# Editing a nanobody against a fish pentraxin

This site posed a problem of mixed chemistry: aromatic and aliphatic side chains lay beside acidic loops and a partly acidic helix, so a binder had to cover greasy surface without leaving polar groups stranded. The target was a pentraxin family member from teleost fish, and the binder was a 116-residue nanobody.

Target sequence: MRSRRIFSSVTPDLPLSLSSFTVCLWAKPVSVSNRTVLFSYGTKRNPYEIQLLLSGTRALFTVGGEAHLVEARGVVKGGGVWTHLCGAWSSEQGIASLWADGHRVAYTPGVAEGHMLPDGGSLQLGQEKNDGGMPGFEGGFDAKLAFAGKMTGVNMWDRVLTEEEISQLALQDGEGCEQRGNVVGWGLTEIVPHGGAQFIN

Starting nanobody: QVQLQESGGGLVQPGGSLRLSCAASGDVSKINLVGWYRQSPGKQRELVATISSSGGTNHVYSVKGRFTISRENAKNAWYLQMNSLKPEDTGVYYCHAAYGFREGSWGQGTQVTVSS

Predicted structure:
Amino acid sequence: MRSRRIFSSVTPDLPLSLSSFTVCLWAKPVSVSNRTVLFSYGTKRNPYEIQLLLSGTRALFTVGGEAHLVEARGVVKGGGVWTHLCGAWSSEQGIASLWADGHRVAYTPGVAEGHMLPDGGSLQLGQEKNDGGMPGFEGGFDAKLAFAGKMTGVNMWDRVLTEEEISQLALQDGEGCEQRGNVVGWGLTEIVPHGGAQFIN
Amino acid sequence: QVQLQESGGGLVQPGGSLRLSCAASGDVSKINLVGWYRQSPGKQRELVATISSSGGTNHVYSVKGRFTISRENAKNAWYLQMNSLKPEDTGVYYCHAAYGFREGSWGQGTQVTVSS
């Protein structure tokens, strides 16, 4: 039985008042499942400001609300296999992109165009906040959306990374593979595991 | 463990061509991404081109249109076709295979020298 409390909370190094960002991570799910959340950011006003999630072999990326979904099919190889994933977004023209194993697999303009991400929300790995409409409700989540597996190398920047930068992250070549995000830097930013969650340094 | 073996380097005149090969053995089914790198004299190693397990490719601007990365799944081999070679392409070329977080392998490198 999957625990409803397995997740990690993240205290970002910079405010999330952002007009652009890139988030990257490595994920190794136990098995493919319906819908599971890898990275989420939400506020009381909008619980779906950022989501990066898996559904079967698909990767899904949302910015600014559930109506703004970017999808790439066949990018997750299956349970027990690592995949490197990035979601990038810029408010100008609302350009959202998804990247798998160092290559762009989706590109969608008009995603939350003109939106400014608000600071003051909850940033979590492996879980979304399941009721952003309840003031002061912490640790709320939906067990059907909980990620089961391993996750590591989580980084977030306040800019859109280039194709070369994302390729170098996925290659982990020793010279570019340890670049850390300025909003969330793996191995530097405070990440608190809950309910048996693990991070791999 | 993945082991990589490069071949195909050598001496070539400006404007010439070479084809580098990278053959993999071991647990090759886990490979996510392969990159070709080069290290020119006095410089740091730099990425040249990448190819993913799904076949997506990228080339850095300085080689775009001249170099092509490719792969042959049946042989667990990757190639870098290098055309219109210039003296500034001189260096040691390495292949690198990534197969998980902080998990990857390097080949030993093959020398490419572009000189008249």
């Amino acid at each position: 039985m999957r625990s409803r409390r397995i997740f990690s909370s993240v205290t970002p190094d910079l405010p999330l008042s952002l007009s652009s960002f890139t988030v990257c991570l490595w994920a190794k799910p136990v098995s493919v499942s319906n819908r599971t959340v890898l990275f989420s950011y939400g506020t009381k006003r909008n619980p779906y400001e950022i989501q990066l999630l898996l559904s079967g072999t698909r990767a899904l990326f949302t910015v600014g609300g559930e109506a703004h979904l970017v999808e790439a099919r066949g990018v997750v190889k299956g349970g027990g296999v690592w995949t490197h994933l990035c979601g990038a977004w810029s408010s100008e023209q609302g350009i959202a992109s998804l990247w798998a194993d160092g290559h762009r697999v989706a590109y969608t303009p008009g995603v939350a165009e003109g939106h400014m991400l608000p600071d003051g929300g909850s940033l979590q790995l492996g879980q979304e906040k399941n009721d952003g409409g309840m003031p002061g409700f912490e640790g709320g989540f939906d067990a059907k959306l909980a990620f089961a597996g391993k996750m590591t190398g989580v980084n977030m920047w306040d800019r859109v990374l280039t194709e070369e930068e994302i390729s170098q992250l996925a290659l982990q070549d020793g010279e570019g593979c340890e670049q850390r995000g300025n909003v969330v830097g793996w191995g530097l930013t405070e990440i608190v595991p809950h309910g048996g969650a693990q991070f791999i340094n | 463990q993945v082991q990589l073996q490069e071949s195909g380097g050598g001496l070539v005149q400006p404007g010439g061509s070479l084809r580098l090969s990278c053959a993999a053995s071991g647990d090759v089914s886990k490979i996510n991404l392969v990159g070709w790198y080069r290290q020119s004299p006095g410089k740091q190693r730099e990425l040249v081109a990448t190819i993913s397990s799904s076949g997506g490719t990228n080339h850095v601007y300085s080689v775009k249109g001249r170099f092509t990365i490719s792969r042959e799944n049946a042989k667990n081999a990757w190639y870098l076709q290098m055309n219109s070679l210039k003296p500034e392409d001189t260096g040691v070329y390495y292949c690198h295979a990534a197969y998980g977080f902080r998990e990857g392998s390097w080949g030993q490198g093959t020398q490419v020298t572009v000189s008249s």

Every structure and outcome here was computed from models of the interface, and none was measured. Residues are numbered sequentially along each chain, not by an antibody scheme. A script chose the edits, applying each set to the best sequence so far, called the working design.

## G35W and F101Q

The binder's Gly35, in CDR1, grazed target Leu171, while Phe101, in CDR3, rested against target Trp26, Thr152, Gly153 and Asn201. With both replaced, the working design was predicted to remain by far the better binder.

The variant had no reliable binding pose. Tryptophan may have crowded the interface, or glutamine may have been a poor substitute for a ring next to Trp26.

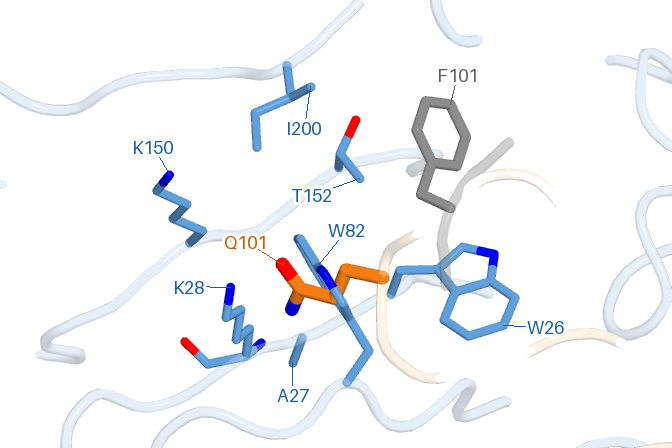
F101Q laid onto the earlier pose, with the old side chain gray, the new one orange and target residues, including Trp26, Trp82 and Thr152, blue. Each close-up shows one of several predicted models, with close polar atoms joined by dashes; the text counts only contacts that most of the models share.

## H96Y and G100E

In CDR3, His96 lay against target Leu171 and hydrogen-bonded to its backbone, and Gly100 brushed target Trp26, Trp82 and Gln172. With these edits in place, predicted binding was much weaker.

No dependable complex emerged. The longer tyrosine might have missed the backbone bond, and glutamate might have forced a charge against the tryptophans.

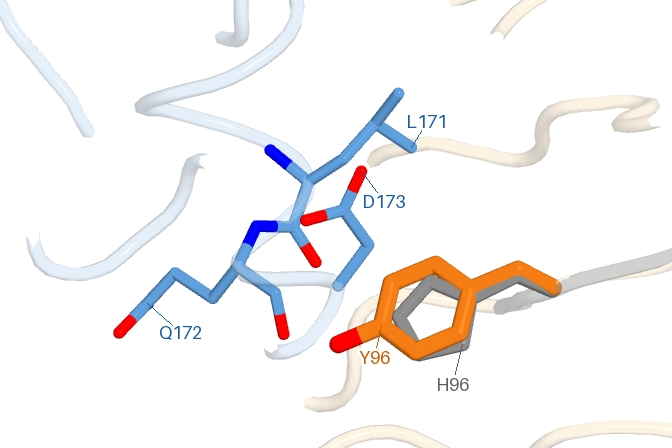
H96Y laid onto the earlier pose, beside target Leu171, Gln172 and Asp173.

## G56R

Gly56, in CDR2, made a backbone hydrogen bond to target His103. Following G56R, the complex showed essentially unchanged predicted binding, and the edit was not kept.

Arg56 leaned on target His103 and Val105, but the backbone bond disappeared, and the binder's Asn58 lost its hold on target Gly102 and His103. The gains and losses probably cancelled.

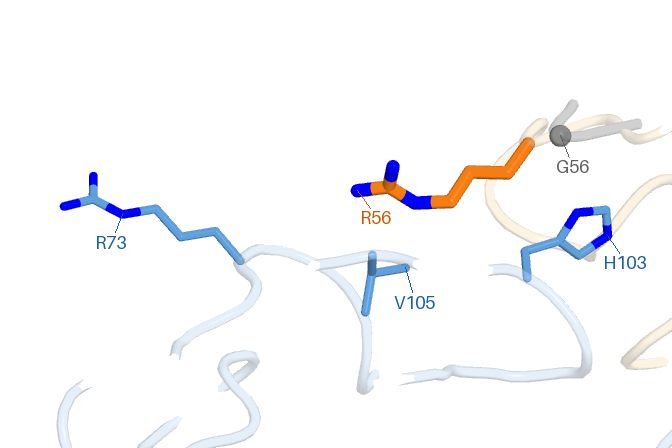
G56R with target Arg73, His103 and Val105.

## I51F and F101L

Ile51, in CDR2, only skimmed target His103, and Phe101 still occupied the patch around target Trp26. Predicted binding with this pair worsened.

The variant's placement was uncertain. Leucine kept the hydrophobicity at 101 but not the flat face, which may have mattered. Alternatively, a ring at 51, a position that usually points into the nanobody, may have distorted CDR2.

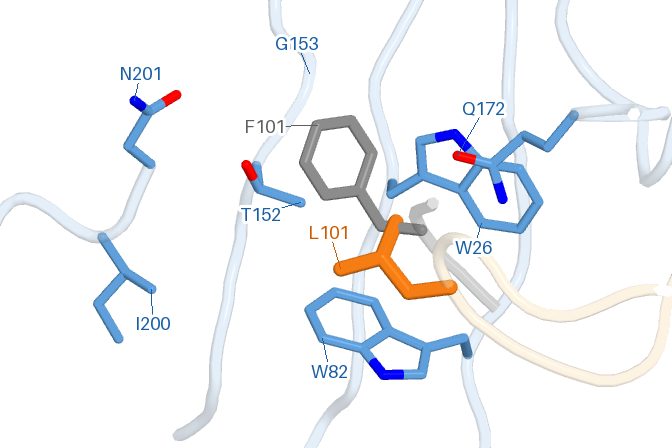
F101L among target Trp26, Trp82, Thr152 and Gly153.

## S54F

Ser54, in CDR2, had no consistent contact with the target. The computed verdict on S54F was a much better binder, and it became the working design.

Phe54 settled against target Ala100, His103 and Val105, probably covering a largely nonpolar patch that serine had left unused. Elsewhere, binder Arg45 gained a salt bridge to target Glu175, and binder His96 a hydrogen bond to the target's Gln172 backbone, while binder Tyr37 and Asn58 each lost some contact. The benefit may therefore have included a small shift of the whole nanobody.

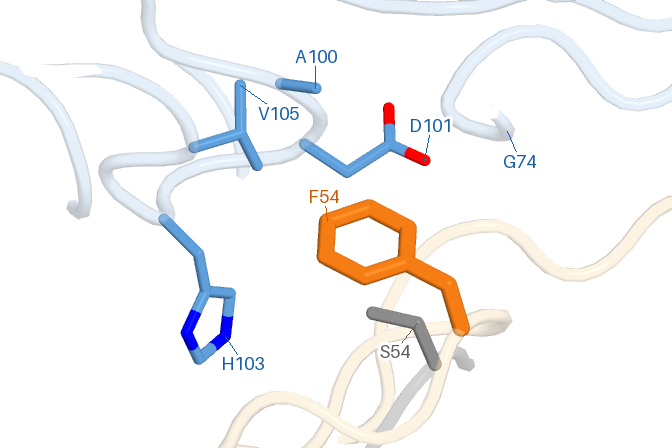
S54F beside target Ala100, His103 and Val105.

## S29N and S52F

Ser29, in CDR1, had no regular partner, whereas Ser52, in CDR2, sat against target His103. The working design was expected to outperform this variant by a wide margin.

No trustworthy pose was found. Crowding at 52 seemed the likelier cause, since even a small serine already reached the target.

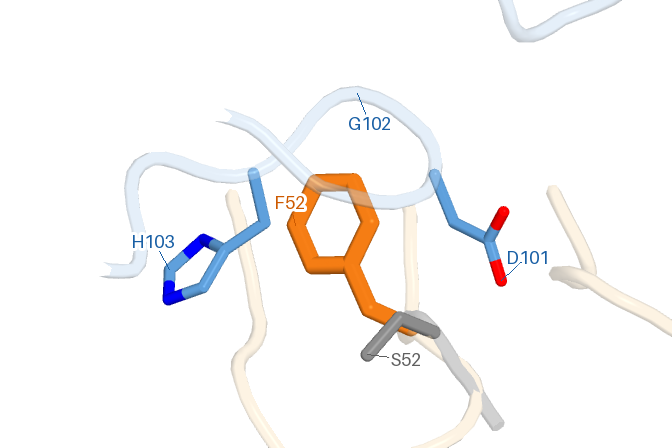
S52F near target Asp101, Gly102 and His103.

## N32F

Asn32, in CDR1, touched target Trp26 and Asp101 and hydrogen-bonded to the backbone of target Trp82. With N32F in place, modelled binding was weaker, so asparagine stayed.

Phe32 kept the Trp26 and Asp101 contacts but lost the hydrogen bond. Some contacts appeared elsewhere, yet the binder's Arg45 salt bridge, its His96 bond to Gln172 and its Phe54 contact with Ala100 all vanished. The bulky ring may have nudged the nanobody out of position.

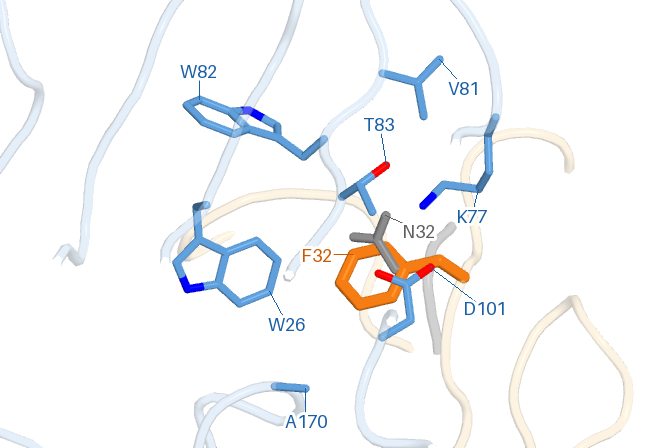
N32F with target Trp26, Lys77, Trp82 and Asp101.

## N32I and F101Y

Asn32 had the same partners as before, and Phe101 now lay against target Trp26, Thr152, Gly153 and Trp186. Following these edits, the complex showed improved predicted binding, and both were carried forward.

Ile32 contacted target Trp26, Lys77 and Asp101. It too gave up the Trp82 hydrogen bond, so that bond was apparently dispensable. Tyr101 kept a ring against Trp26, Thr152 and Gly153, exchanged Trp186 for Asn201, and hydrogen-bonded to target Glu178. A compact hydrophobe and an added hydroxyl were both plausible gains, but neither was tested alone.

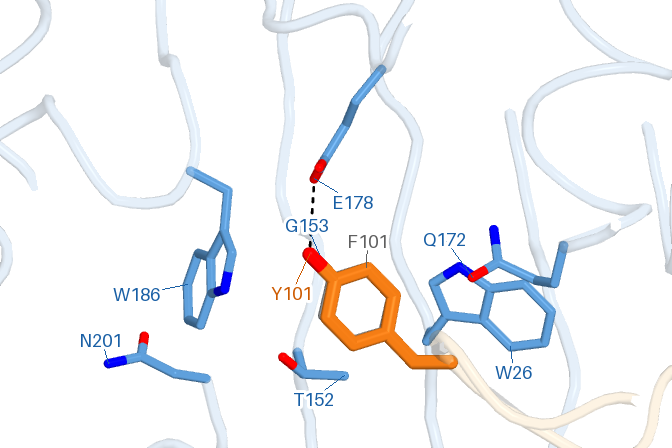
F101Y among target Trp26, Thr152, Gly153 and Glu178.

## I51N and A98M

Ile51 made only glancing contact with target His103, as did Ala98, in CDR3, with target Ala170 and Leu171. Binding with these edits was predicted to worsen sharply.

The variant could not be placed with confidence. Asparagine may have weakened the hydrophobic support beneath CDR2, or methionine may have been too long for the gap at 98.

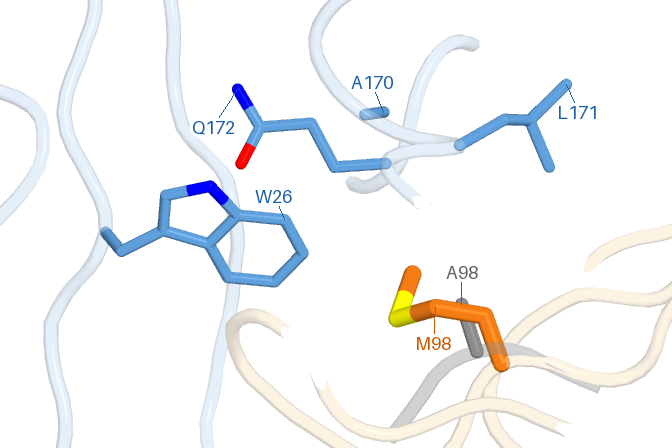
A98M near target Trp26, Ala170 and Leu171.

## T50I and Y101I

Thr50, in CDR2, hydrogen-bonded to target His103, while Tyr101 covered the target's Trp26 patch and bonded to Glu178. The models rated the double isoleucine variant a far worse binder.

It had no convincing pose. Each edit removed a bonding hydroxyl, and Y101I also removed the ring, so either could have been responsible.

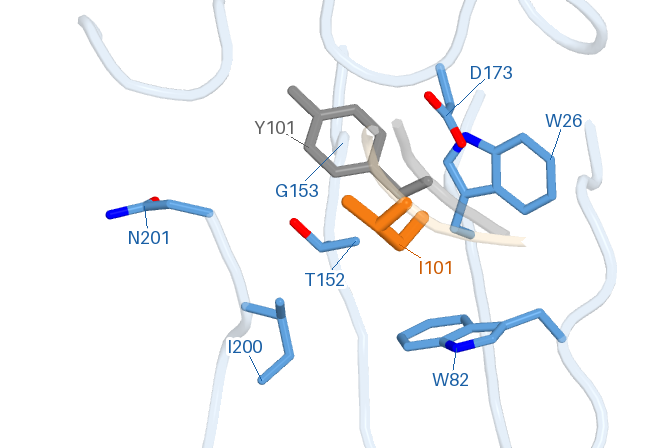
Y101I with target Trp26, Trp82, Thr152 and Gly153.

## S29N

By this stage the binder's Ser29 just reached target Val81. With S29N alone, the working design was predicted to be roughly matched, and it was retained.

Asn29 made the same faint contact, as might be expected at the rim of an interface. This tolerance pointed to S52F as the trouble in the earlier pair, although the background had since changed.

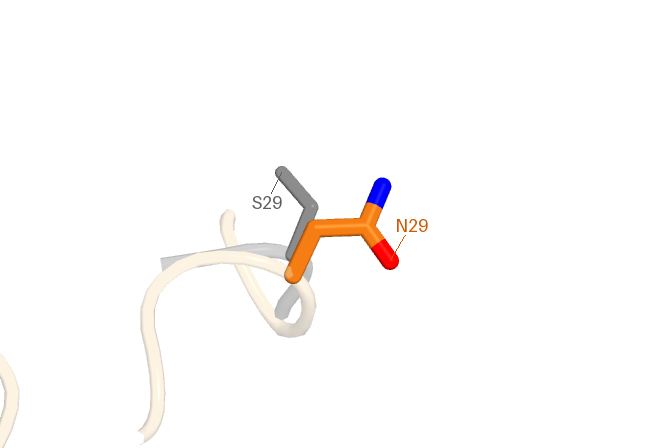
S29N, with no target residue close enough to be drawn.

## S52T and N58R

In CDR2, Ser52 now lightly touched target Asp101 and His103, and Asn58 hydrogen-bonded to target Glu163. With both edits in place, predicted binding was stronger, and this variant became the working design.

Thr52 rested on His103. Arg58 formed salt bridges with Glu163 and Glu164 on the target helix, lay along His103 and made a backbone hydrogen bond to it. Binder Ser29 and Ile31 gained backbone bonds to target Lys77, and Ile32 reached target Trp82, while Phe54 lost target Asp101 and Tyr101 lost target Asn201. Charge pairing was an attractive explanation, but threonine's extra methyl may have contributed too.

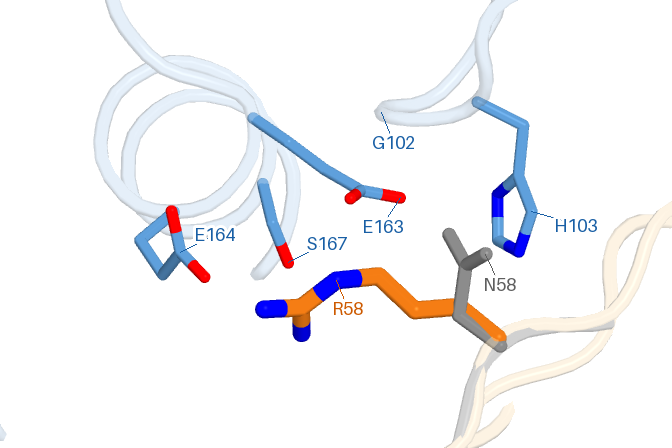
N58R beside target His103, Glu163 and Glu164.

## G100Q and Y101W

The binder's Gly100 sat at the edge of target Trp26, Trp82 and Gln172, and Tyr101 contacted target Trp26 and Thr152 and bonded to Glu178. Following these edits, the complex showed severely impaired predicted binding.

No pose was well supported. Tryptophan was aromatic but larger and lacked the hydroxyl, and glutamine added bulk where there may have been no room.

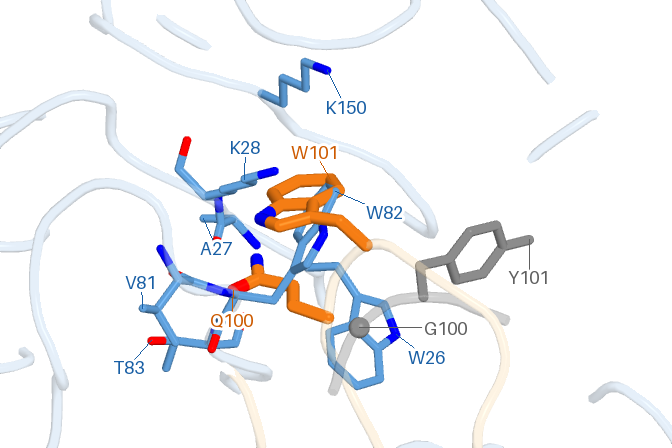
Y101W and G100Q laid onto the earlier pose, near target Trp26, Lys28 and Trp82.

## L33I and G100L

Leu33, in CDR1, nestled against target Ala170 and Leu171, and Gly100 still bordered the target's tryptophans. Computed binding with this pair worsened greatly.

The models gave no clear arrangement. Isoleucine's different branching could have mattered, but the jump from glycine to leucine was the larger steric change.

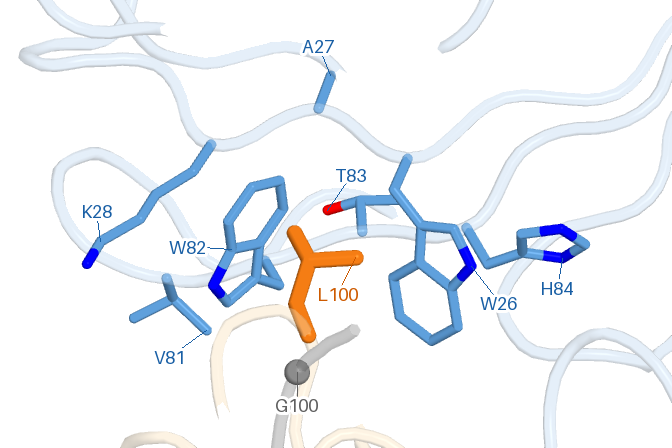
G100L laid onto the earlier pose, among target Trp26, Val81 and Trp82.

## T57L and G100W

Thr57, in CDR2, had marginal contact with target His103, as Gly100 did with target Trp26, Trp82 and Gln172. The prediction marked this variant as a much poorer binder.

Its binding mode was unresolved. An indole at 100 could well have collided with the target's tryptophans, though an effect of Leu57 could not be excluded.

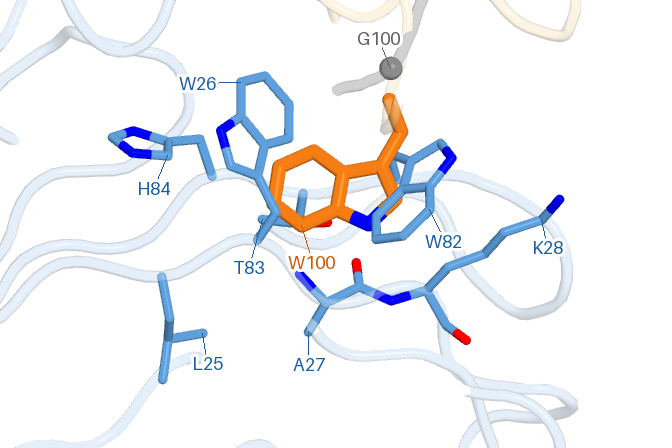
G100W laid onto the earlier pose, beside target Trp26, Ala27 and Trp82.

## L33S and G100L

These edits replaced the binder's Leu33, which covered target Ala170 and Leu171, and Gly100, which skirted target Trp26 and Trp82. The working design was predicted to stay far ahead.

Again there was no credible pose. Serine probably gave up useful hydrophobic contact. However, G100L had now fared badly with both a conservative and a drastic edit at 33, which cast suspicion on the shared edit.

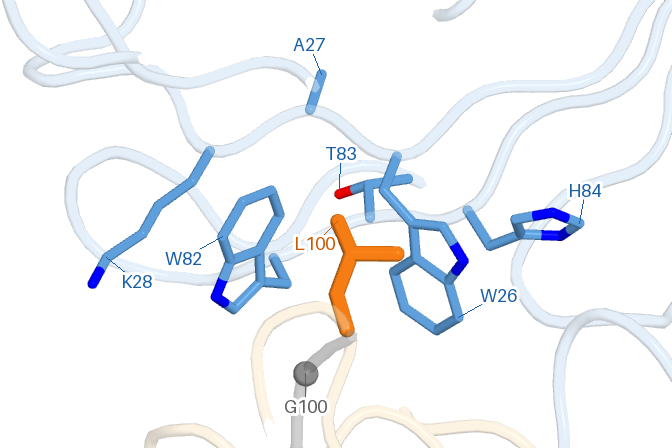
G100L laid onto the earlier pose, with target Trp26, Lys28 and Trp82.

## The resulting design

The best design overall came from the S52T and N58R variant, which also carried S54F, N32I and F101Y. It had a confidently modelled interface and was predicted to bind far better than the starting nanobody.

Final sequence: QVQLQESGGGLVQPGGSLRLSCAASGDVSKIILVGWYRQSPGKQRELVATITSFGGTRHVYSVKGRFTISRENAKNAWYLQMNSLKPEDTGVYYCHAAYGYREGSWGQGTQVTVSS

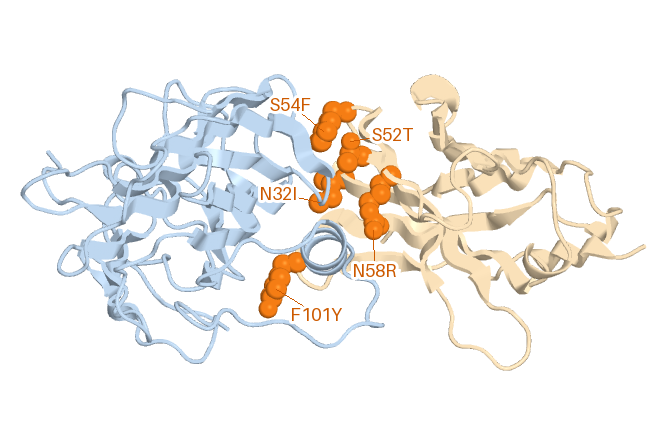
The whole final complex, with the target pale blue, the binder pale orange and the side chains that differ from the start as orange spheres.

## What this target wanted

The predictions most clearly favored a hydrophobic ring at binder position 54, over target Val75, Ala100 and Val105. S54F was the only edit shown to help by itself. In pairs, they favored tyrosine at 101, reaching target Trp26 and Glu178, with a compact isoleucine at 32, and arginine at 58, facing target Glu163 and Glu164, with a small threonine at 52.

The rest of the modelled interface relied on retained residues. Binder Leu33 and Leu47 covered target Leu171, and Thr50 and Gly56 hydrogen-bonded to target His103. Binder Tyr37, Arg45, His96, Arg102 and Trp106 engaged the acidic target loop from Gln172 to Glu178.

The predictions disfavored phenylalanine at 32 and probably at 52. They also argued for keeping Ile51, Gly100, and tyrosine or phenylalanine at 101, although every departure from these came with a second edit. Glycine at 100 was the strongest caution: charged, polar, aliphatic and aromatic replacements all accompanied large predicted losses, suggesting that the loop needed glycine's small size or backbone freedom beside target Trp26 and Trp82.